The target is an anti-sigma factor antagonist from Actinomycetota.

Target sequence: MDGPSVNFELADHEVDEVTHVIELAGEVDLYTAPEFKERLVGLIEGGKRRLVVDLTRTTFIDSTTLGVLVGGVKRLRPLGGALALVCRDPNITKIFEITGLDRVFPIYATRTEALAGVSSAAT

Starting nanobody, numbered sequentially along the chain: QLQLVESGGGLVQAGGSMRLSCAASGSISNYIVGWHRQAPGKQRELVAAIIGGGGAADDSVKGRFTISRDNTKNTVYLQMNSLKVEDTAVYYCARLGLGINGYDYWGQGTQVTVSS

Every structure and binding outcome here is computed rather than measured.

## Round 1: Positions 56 and 100

Q: Are the binder substitutions alanine 56 to glycine and isoleucine 100 to serine, taken together, positive, negative or null for affinity?

A: Positive, the prediction says, and the pair becomes the current lead. In CDR2, Ala56 rests against the target's Ile98 and Thr99, which Gly56 only grazes. In CDR3, Ile100 has no steady partner, while Ser100 brushes the target's Thr58 and Thr59. These light contacts do not explain the gain, and this round cannot credit either substitution alone.

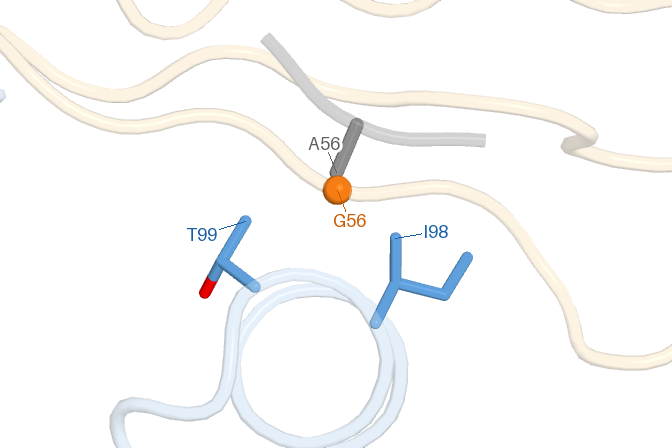
Alanine 56 to glycine beside target Ile98 and Thr99, with the old side chain gray, the new orange and the target's residues blue. These views use one predicted model apiece and draw its polar contacts as dashes; the description keeps to bonds found in a majority of the models.

## Round 2: Position 32

Q: If the binder carried isoleucine 32 to leucine, would it bind more strongly?

A: No, predicted binding weakens sharply, so Ile32 stays. This CDR1 residue lies against the target's Asp62, Leu66 and Ile95, and leucine keeps only Ile95. The binder's Ile51 and Tyr103 lose packing too. Leucine is similarly hydrophobic but branches one carbon farther out, which suggests that this site is sensitive to shape.

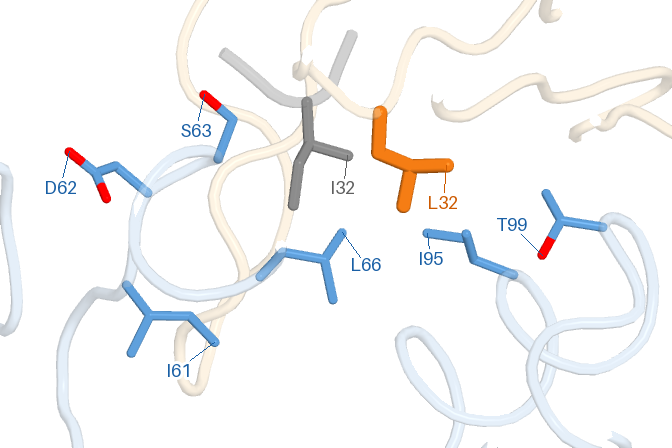
Isoleucine 32 to leucine, with target residues including Asp62, Leu66 and Ile95.

## Round 3: Position 99

Q: Can you tell me whether glycine 99 to asparagine damages the interface?

A: No, binding is expected to hold, though the substitution is not carried forward. This CDR3 position trades a faint contact with the target's Thr59 for one with Asp89. The binder's Leu98 gains packing against target Thr58 and a backbone hydrogen bond with Thr59, to no evident net benefit.

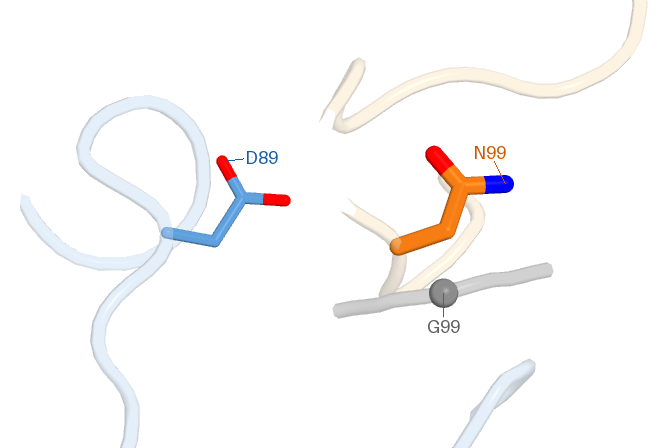
Glycine 99 to asparagine near target Asp89, with the old binder laid onto the new pose.

## Round 4: Position 55

Q: How does glycine 55 to histidine compare with the current lead?

A: It is predicted to underperform, and Gly55 stays. Either residue at this CDR2 position only skims the target's Thr99, so the ring adds no packing. Elsewhere, the binder's Tyr103 comes away from target Asn91. The local contacts offer no clear cause.

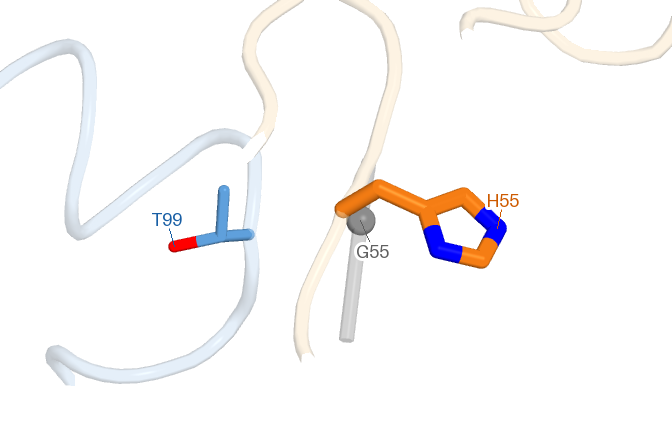
Glycine 55 to histidine beside target Thr99.

## Round 5: Position 32

Q: Would you say isoleucine 32 to arginine tends to improve binding or spoil it?

A: It spoils predicted binding badly, and Ile32 is kept. Isoleucine fits against the target's Asp62, Leu66 and Ile95, but with arginine the binder cannot be placed reliably, so there are no new contacts to read. A long, charged side chain plausibly suits this largely hydrophobic patch poorly, even with an aspartate nearby.

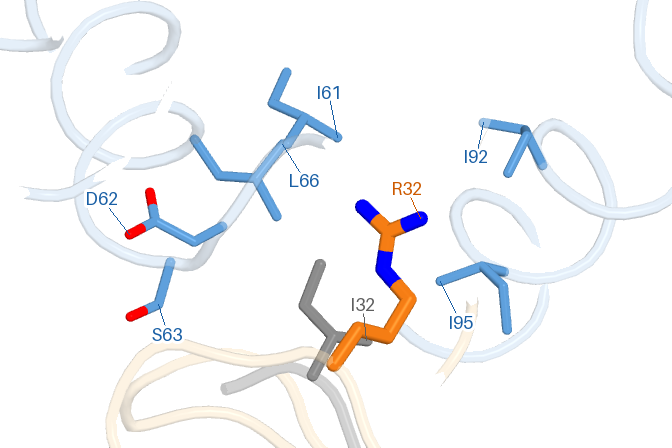
Isoleucine 32 to arginine, with target residues including Asp62, Leu66 and Ile95.

## Round 6: Position 96

Q: How would you rate leucine 96 to serine for affinity: positive, negative or null?

A: Null, as computed, and the current lead stands. In CDR3, Leu96 sits against the target's Asn91 and Ile95, whereas serine just reaches Phe60. The binder's Ile32, Ile51 and Arg95 also lose contacts. Its Leu98 may compensate, settling against target Leu66 and Ile95 and forming a backbone hydrogen bond with Ile61.

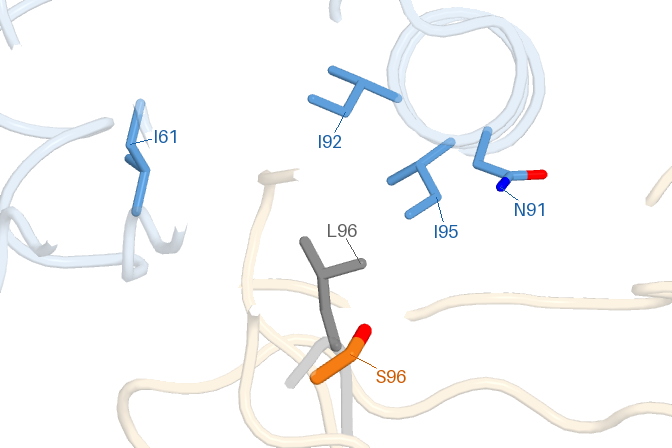
Leucine 96 to serine among target Ile61, Asn91, Ile92 and Ile95.

## Round 7: Position 100

Q: With serine 100 to phenylalanine, would binding get stronger?

A: No, it is predicted to weaken instead, so Ser100 remains. Serine lightly touches the target's Thr58 and Thr59, while the ring presses against Thr58, Ile61 and Ile92. The binder's Leu96 also reaches that Ile92. The added packing does not explain the decline, though fitting in such bulk may strain CDR3.

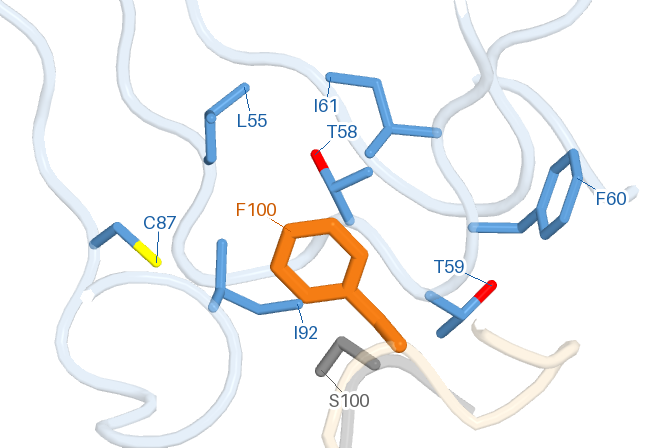
Serine 100 to phenylalanine, with target residues including Thr58, Ile61 and Ile92.

## Round 8: Position 51

Q: Does isoleucine 51 to leucine harm the interface?

A: Yes, modelled binding suffers, and Ile51 stays. From CDR2, isoleucine spans the target's helical residues Ser63, Leu66, Ile95 and Thr99. Leucine keeps Leu66 and Thr99 and reaches Leu101, but gives up Ser63 and Ile95. As at position 32, branching close to the backbone seems the better fit.

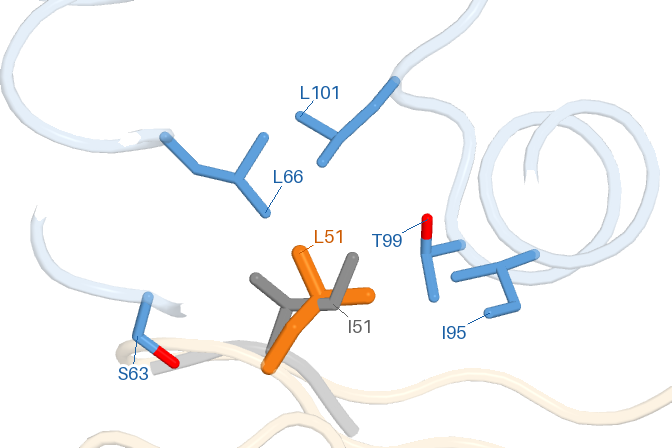
Isoleucine 51 to leucine among target Ser63, Leu66, Ile95, Thr99 and Leu101.

## Round 9: Position 99

Q: How does glycine 99 to phenylalanine fare against the current lead?

A: It underperforms in the prediction and is dropped. Glycine hardly meets the target's Thr59, while phenylalanine lies against both Thr59 and Phe60. However, the binder's Ile32, Arg95 and Tyr103 lose their respective contacts with target Asp62, Phe60 and Asn91. The ring may win its place at the expense of the wider fit.

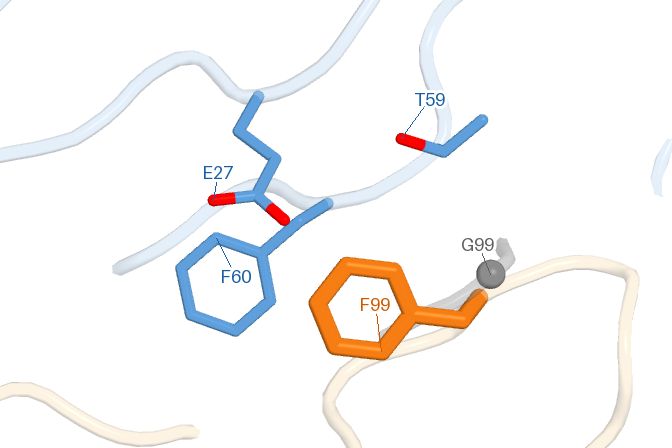
Glycine 99 to phenylalanine beside target Glu27, Thr59 and Phe60.

## Round 10: Position 99

Q: Could you tell me whether glycine 99 to glutamate improves or spoils binding?

A: It is predicted to spoil it severely, so Gly99 stays. Glutamate, like glycine, only grazes the target's Thr59, and the binder's Ile32 and Arg95 again part from target Asp62 and Phe60. Since neutral asparagine is tolerated, charge may be the trouble: the target's acidic Glu27 and Asp89 lie in this region.

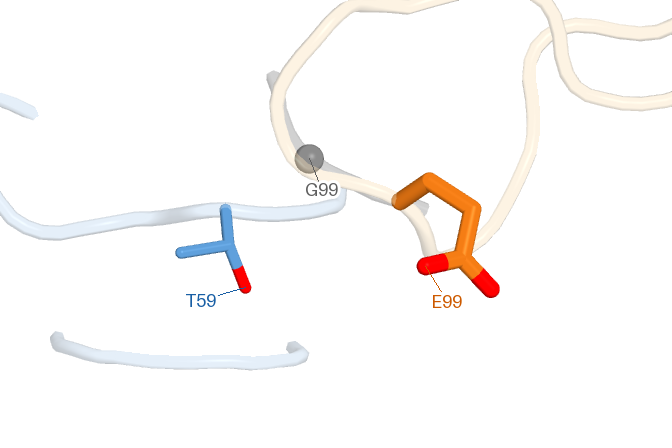
Glycine 99 to glutamate beside target Thr59.

## Round 11: Position 31

Q: Is tyrosine 31 to valine positive, negative or null for affinity?

A: Negative, by prediction, and Tyr31 is retained. In the current lead this CDR1 tyrosine only brushes the target's Ser63, and valine finds no steady partner. So small a change explains little, although the ring does rest on target Phe60 in the starting design, a reach that valine probably lacks.

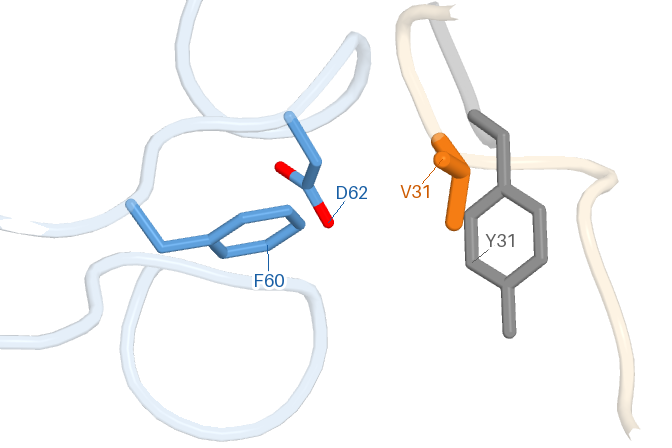
Tyrosine 31 to valine near target Phe60 and Asp62.

## Round 12: Position 98

Q: If the binder carried leucine 98 to proline, would it hold the target more tightly?

A: Yes, predicted binding strengthens, and this becomes the current lead. Leucine skims the target's Glu27, Thr59 and Phe60, whereas proline sits against Phe60. The binder's Asn30 gains packing with target Asp62 and hydrogen bonds to Ser63 and Thr64, though binder Ile32 and Arg95 lose contacts. Proline restricts the backbone and pairs well with aromatic rings, so it may steady CDR3 against this target loop.

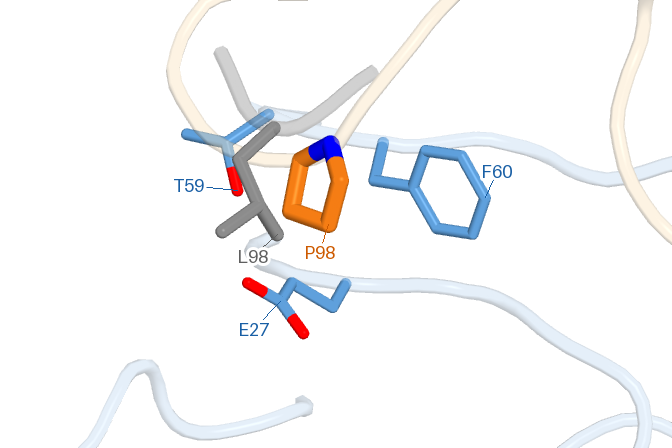
Leucine 98 to proline beside target Glu27, Thr59 and Phe60.

## Round 13: Position 100

Q: Would serine 100 to isoleucine damage the interface?

A: Yes, computed binding suffers greatly, and Ser100 stays. Serine now shares a backbone hydrogen bond with the target's Thr59, while isoleucine makes no lasting contact. The binder's Asn30 also loses hydrogen bonds to target Asp62 and Ser63. This reverses one substitution from round 1 on its own, showing that serine matters, at least with Pro98 present.

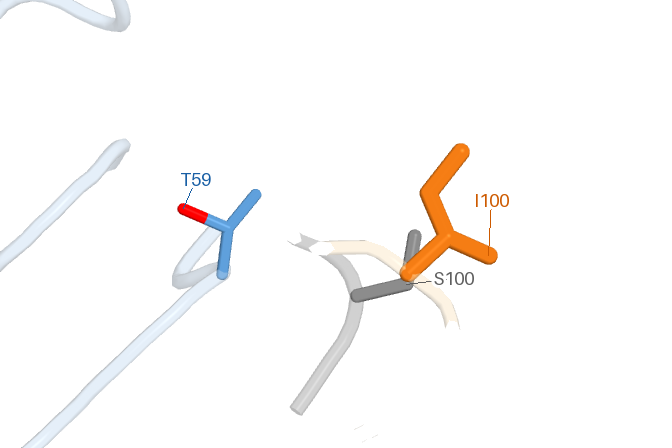
Serine 100 to isoleucine beside target Thr59.

## Round 14: Position 100

Q: How does serine 100 to histidine measure up to the current lead?

A: It is expected to underperform and is set aside. The backbone bond with the target's Thr59 disappears, histidine finds no steady partner, and the binder's Asn30 loses hydrogen bonds to target Asp62, Ser63 and Thr64. Phenylalanine, isoleucine and histidine differ in chemistry but are all larger than serine, so small size may be what the loop needs.

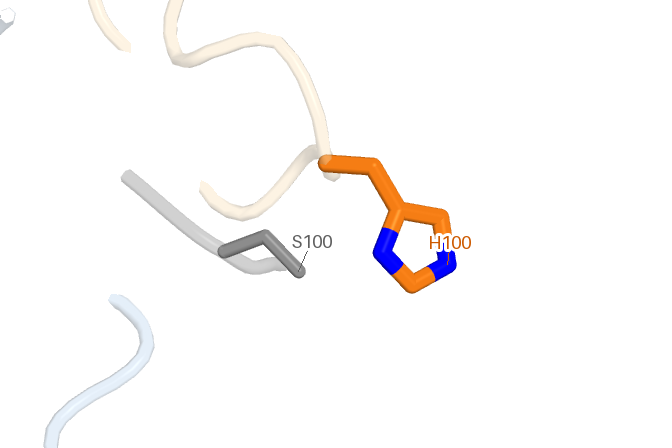
Serine 100 to histidine, with the old binder laid onto the new pose and no target residue close enough to draw.

## Round 15: Position 54

Q: Does glycine 54 to isoleucine tend to improve binding or spoil it?

A: It improves predicted binding, and Ile54 joins the current lead. Glycine has no steady contact, while isoleucine reaches from CDR2 to the target's helical Leu101. Burying these hydrophobic side chains together plausibly outweighs the losses: the binder's Asn30 gives up hydrogen bonds to target Asp62 and Thr64, and binder Ile51 leaves target Thr99.

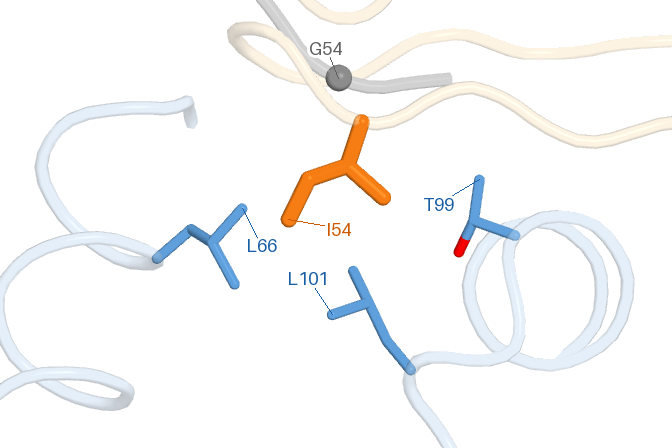
Glycine 54 to isoleucine near target Leu66, Thr99 and Leu101.

## Round 16: Position 96

Q: Would you rate leucine 96 to glutamine as positive, negative or null?

A: Null for predicted affinity, so Leu96 stays. Glutamine leaves the target's Asn91 and Ile95 to lie against Phe60 and hydrogen-bond to the Ile61 backbone, and the binder's Asn101 gains those same contacts. Meanwhile binder Ala49 and Pro98 lose packing, and Gly99 loses its backbone bond with target Thr59. As with serine here, gains and losses appear to cancel.

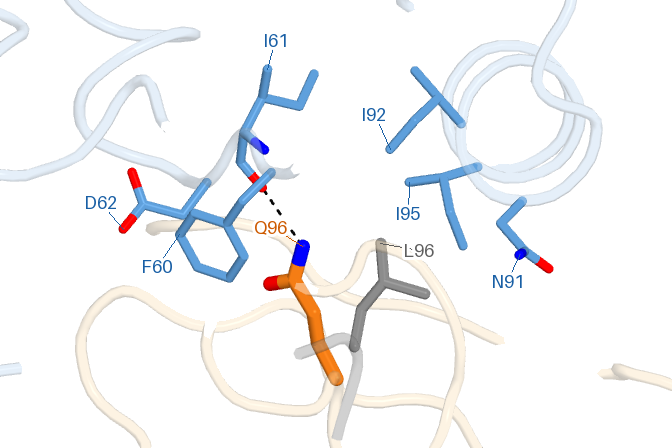
Leucine 96 to glutamine, with target residues including Phe60, Ile61, Asn91 and Ile95.

## Round 17: Position 30

Q: Would asparagine 30 to threonine make binding stronger?

A: Yes, it is predicted to, and Thr30 enters the current lead. This CDR1 position keeps its backbone hydrogen bonds with the target's Ser63 but loses the one made by asparagine's side chain. Elsewhere, the binder's Lys62 no longer sits close to the target's Arg103. Relief of that like-charge pairing may help, as may a stiffer loop, but the local contacts do not explain the gain.

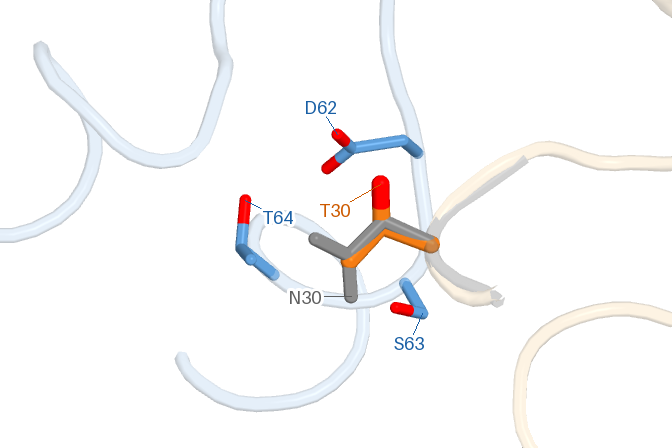
Asparagine 30 to threonine beside target Asp62, Ser63 and Thr64.

## Round 18: Positions 56 and 101

Q: Do glycine 56 to alanine and asparagine 101 to serine together damage the interface?

A: Yes, modelled binding suffers heavily, and neither is kept. Ala56 restores packing against the target's Ile98 and Thr99, which glycine only grazes. In CDR3, Asn101 hydrogen-bonds with the backbone of target Thr58, Thr59 and Phe60 and with Asn91, and nestles against Thr59, Asp89 and Ile92. Serine holds none of these. Losing that network is the likelier cause, though neither substitution is tested alone.

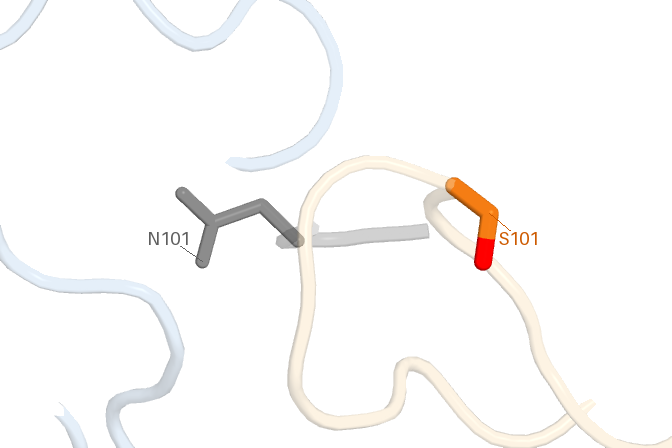
Asparagine 101 to serine, with the old binder laid onto the new pose and no target residue close enough to draw.

## What the predictions favor

The best design is the lead from round 17, carrying Thr30, Ile54, Gly56, Pro98 and Ser100. Its interface is modelled with confidence, and it is predicted to bind far better than the start.

Final sequence: QLQLVESGGGLVQAGGSMRLSCAASGSISTYIVGWHRQAPGKQRELVAAIIGGIGGADDSVKGRFTISRDNTKNTVYLQMNSLKVEDTAVYYCARLGPGSNGYDYWGQGTQVTVSS

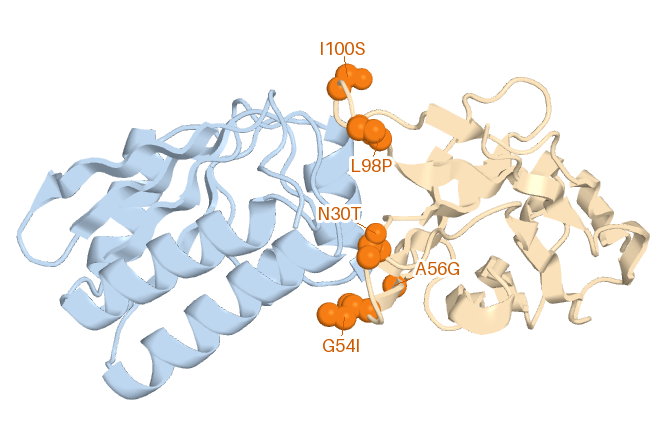
The whole final complex, with the target pale blue, the binder pale orange and the side chains that differ from the start as orange spheres.

Against the target's helices, the predictions favor hydrophobic side chains of a particular shape: isoleucine at binder positions 32 and 51 for the patch around Leu66 and Ile95, and at 54 for Leu101. The binder's Leu46 and Ala49 add packing, and its Asp58 forms a salt bridge with target Lys94, though these go untested.

Along the target's loop from Thr58 and on to Ser63, they favor backbone hydrogen bonds, supplied by the binder's Thr30, Gly99, Ser100 and Asn101, with the rings of Tyr31 and Pro98 against target Phe60. Binder position 96 is more forgiving, accepting serine or glutamine.

They disfavor leucine at binder positions 32 and 51, arginine at 32, valine at 31, histidine at 55, phenylalanine or glutamate at 99, bulky residues at 100 and, probably, shortening Asn101. This target appears to want closely fitted hydrophobic packing on its helices and a compact CDR3 that can lie along its loop.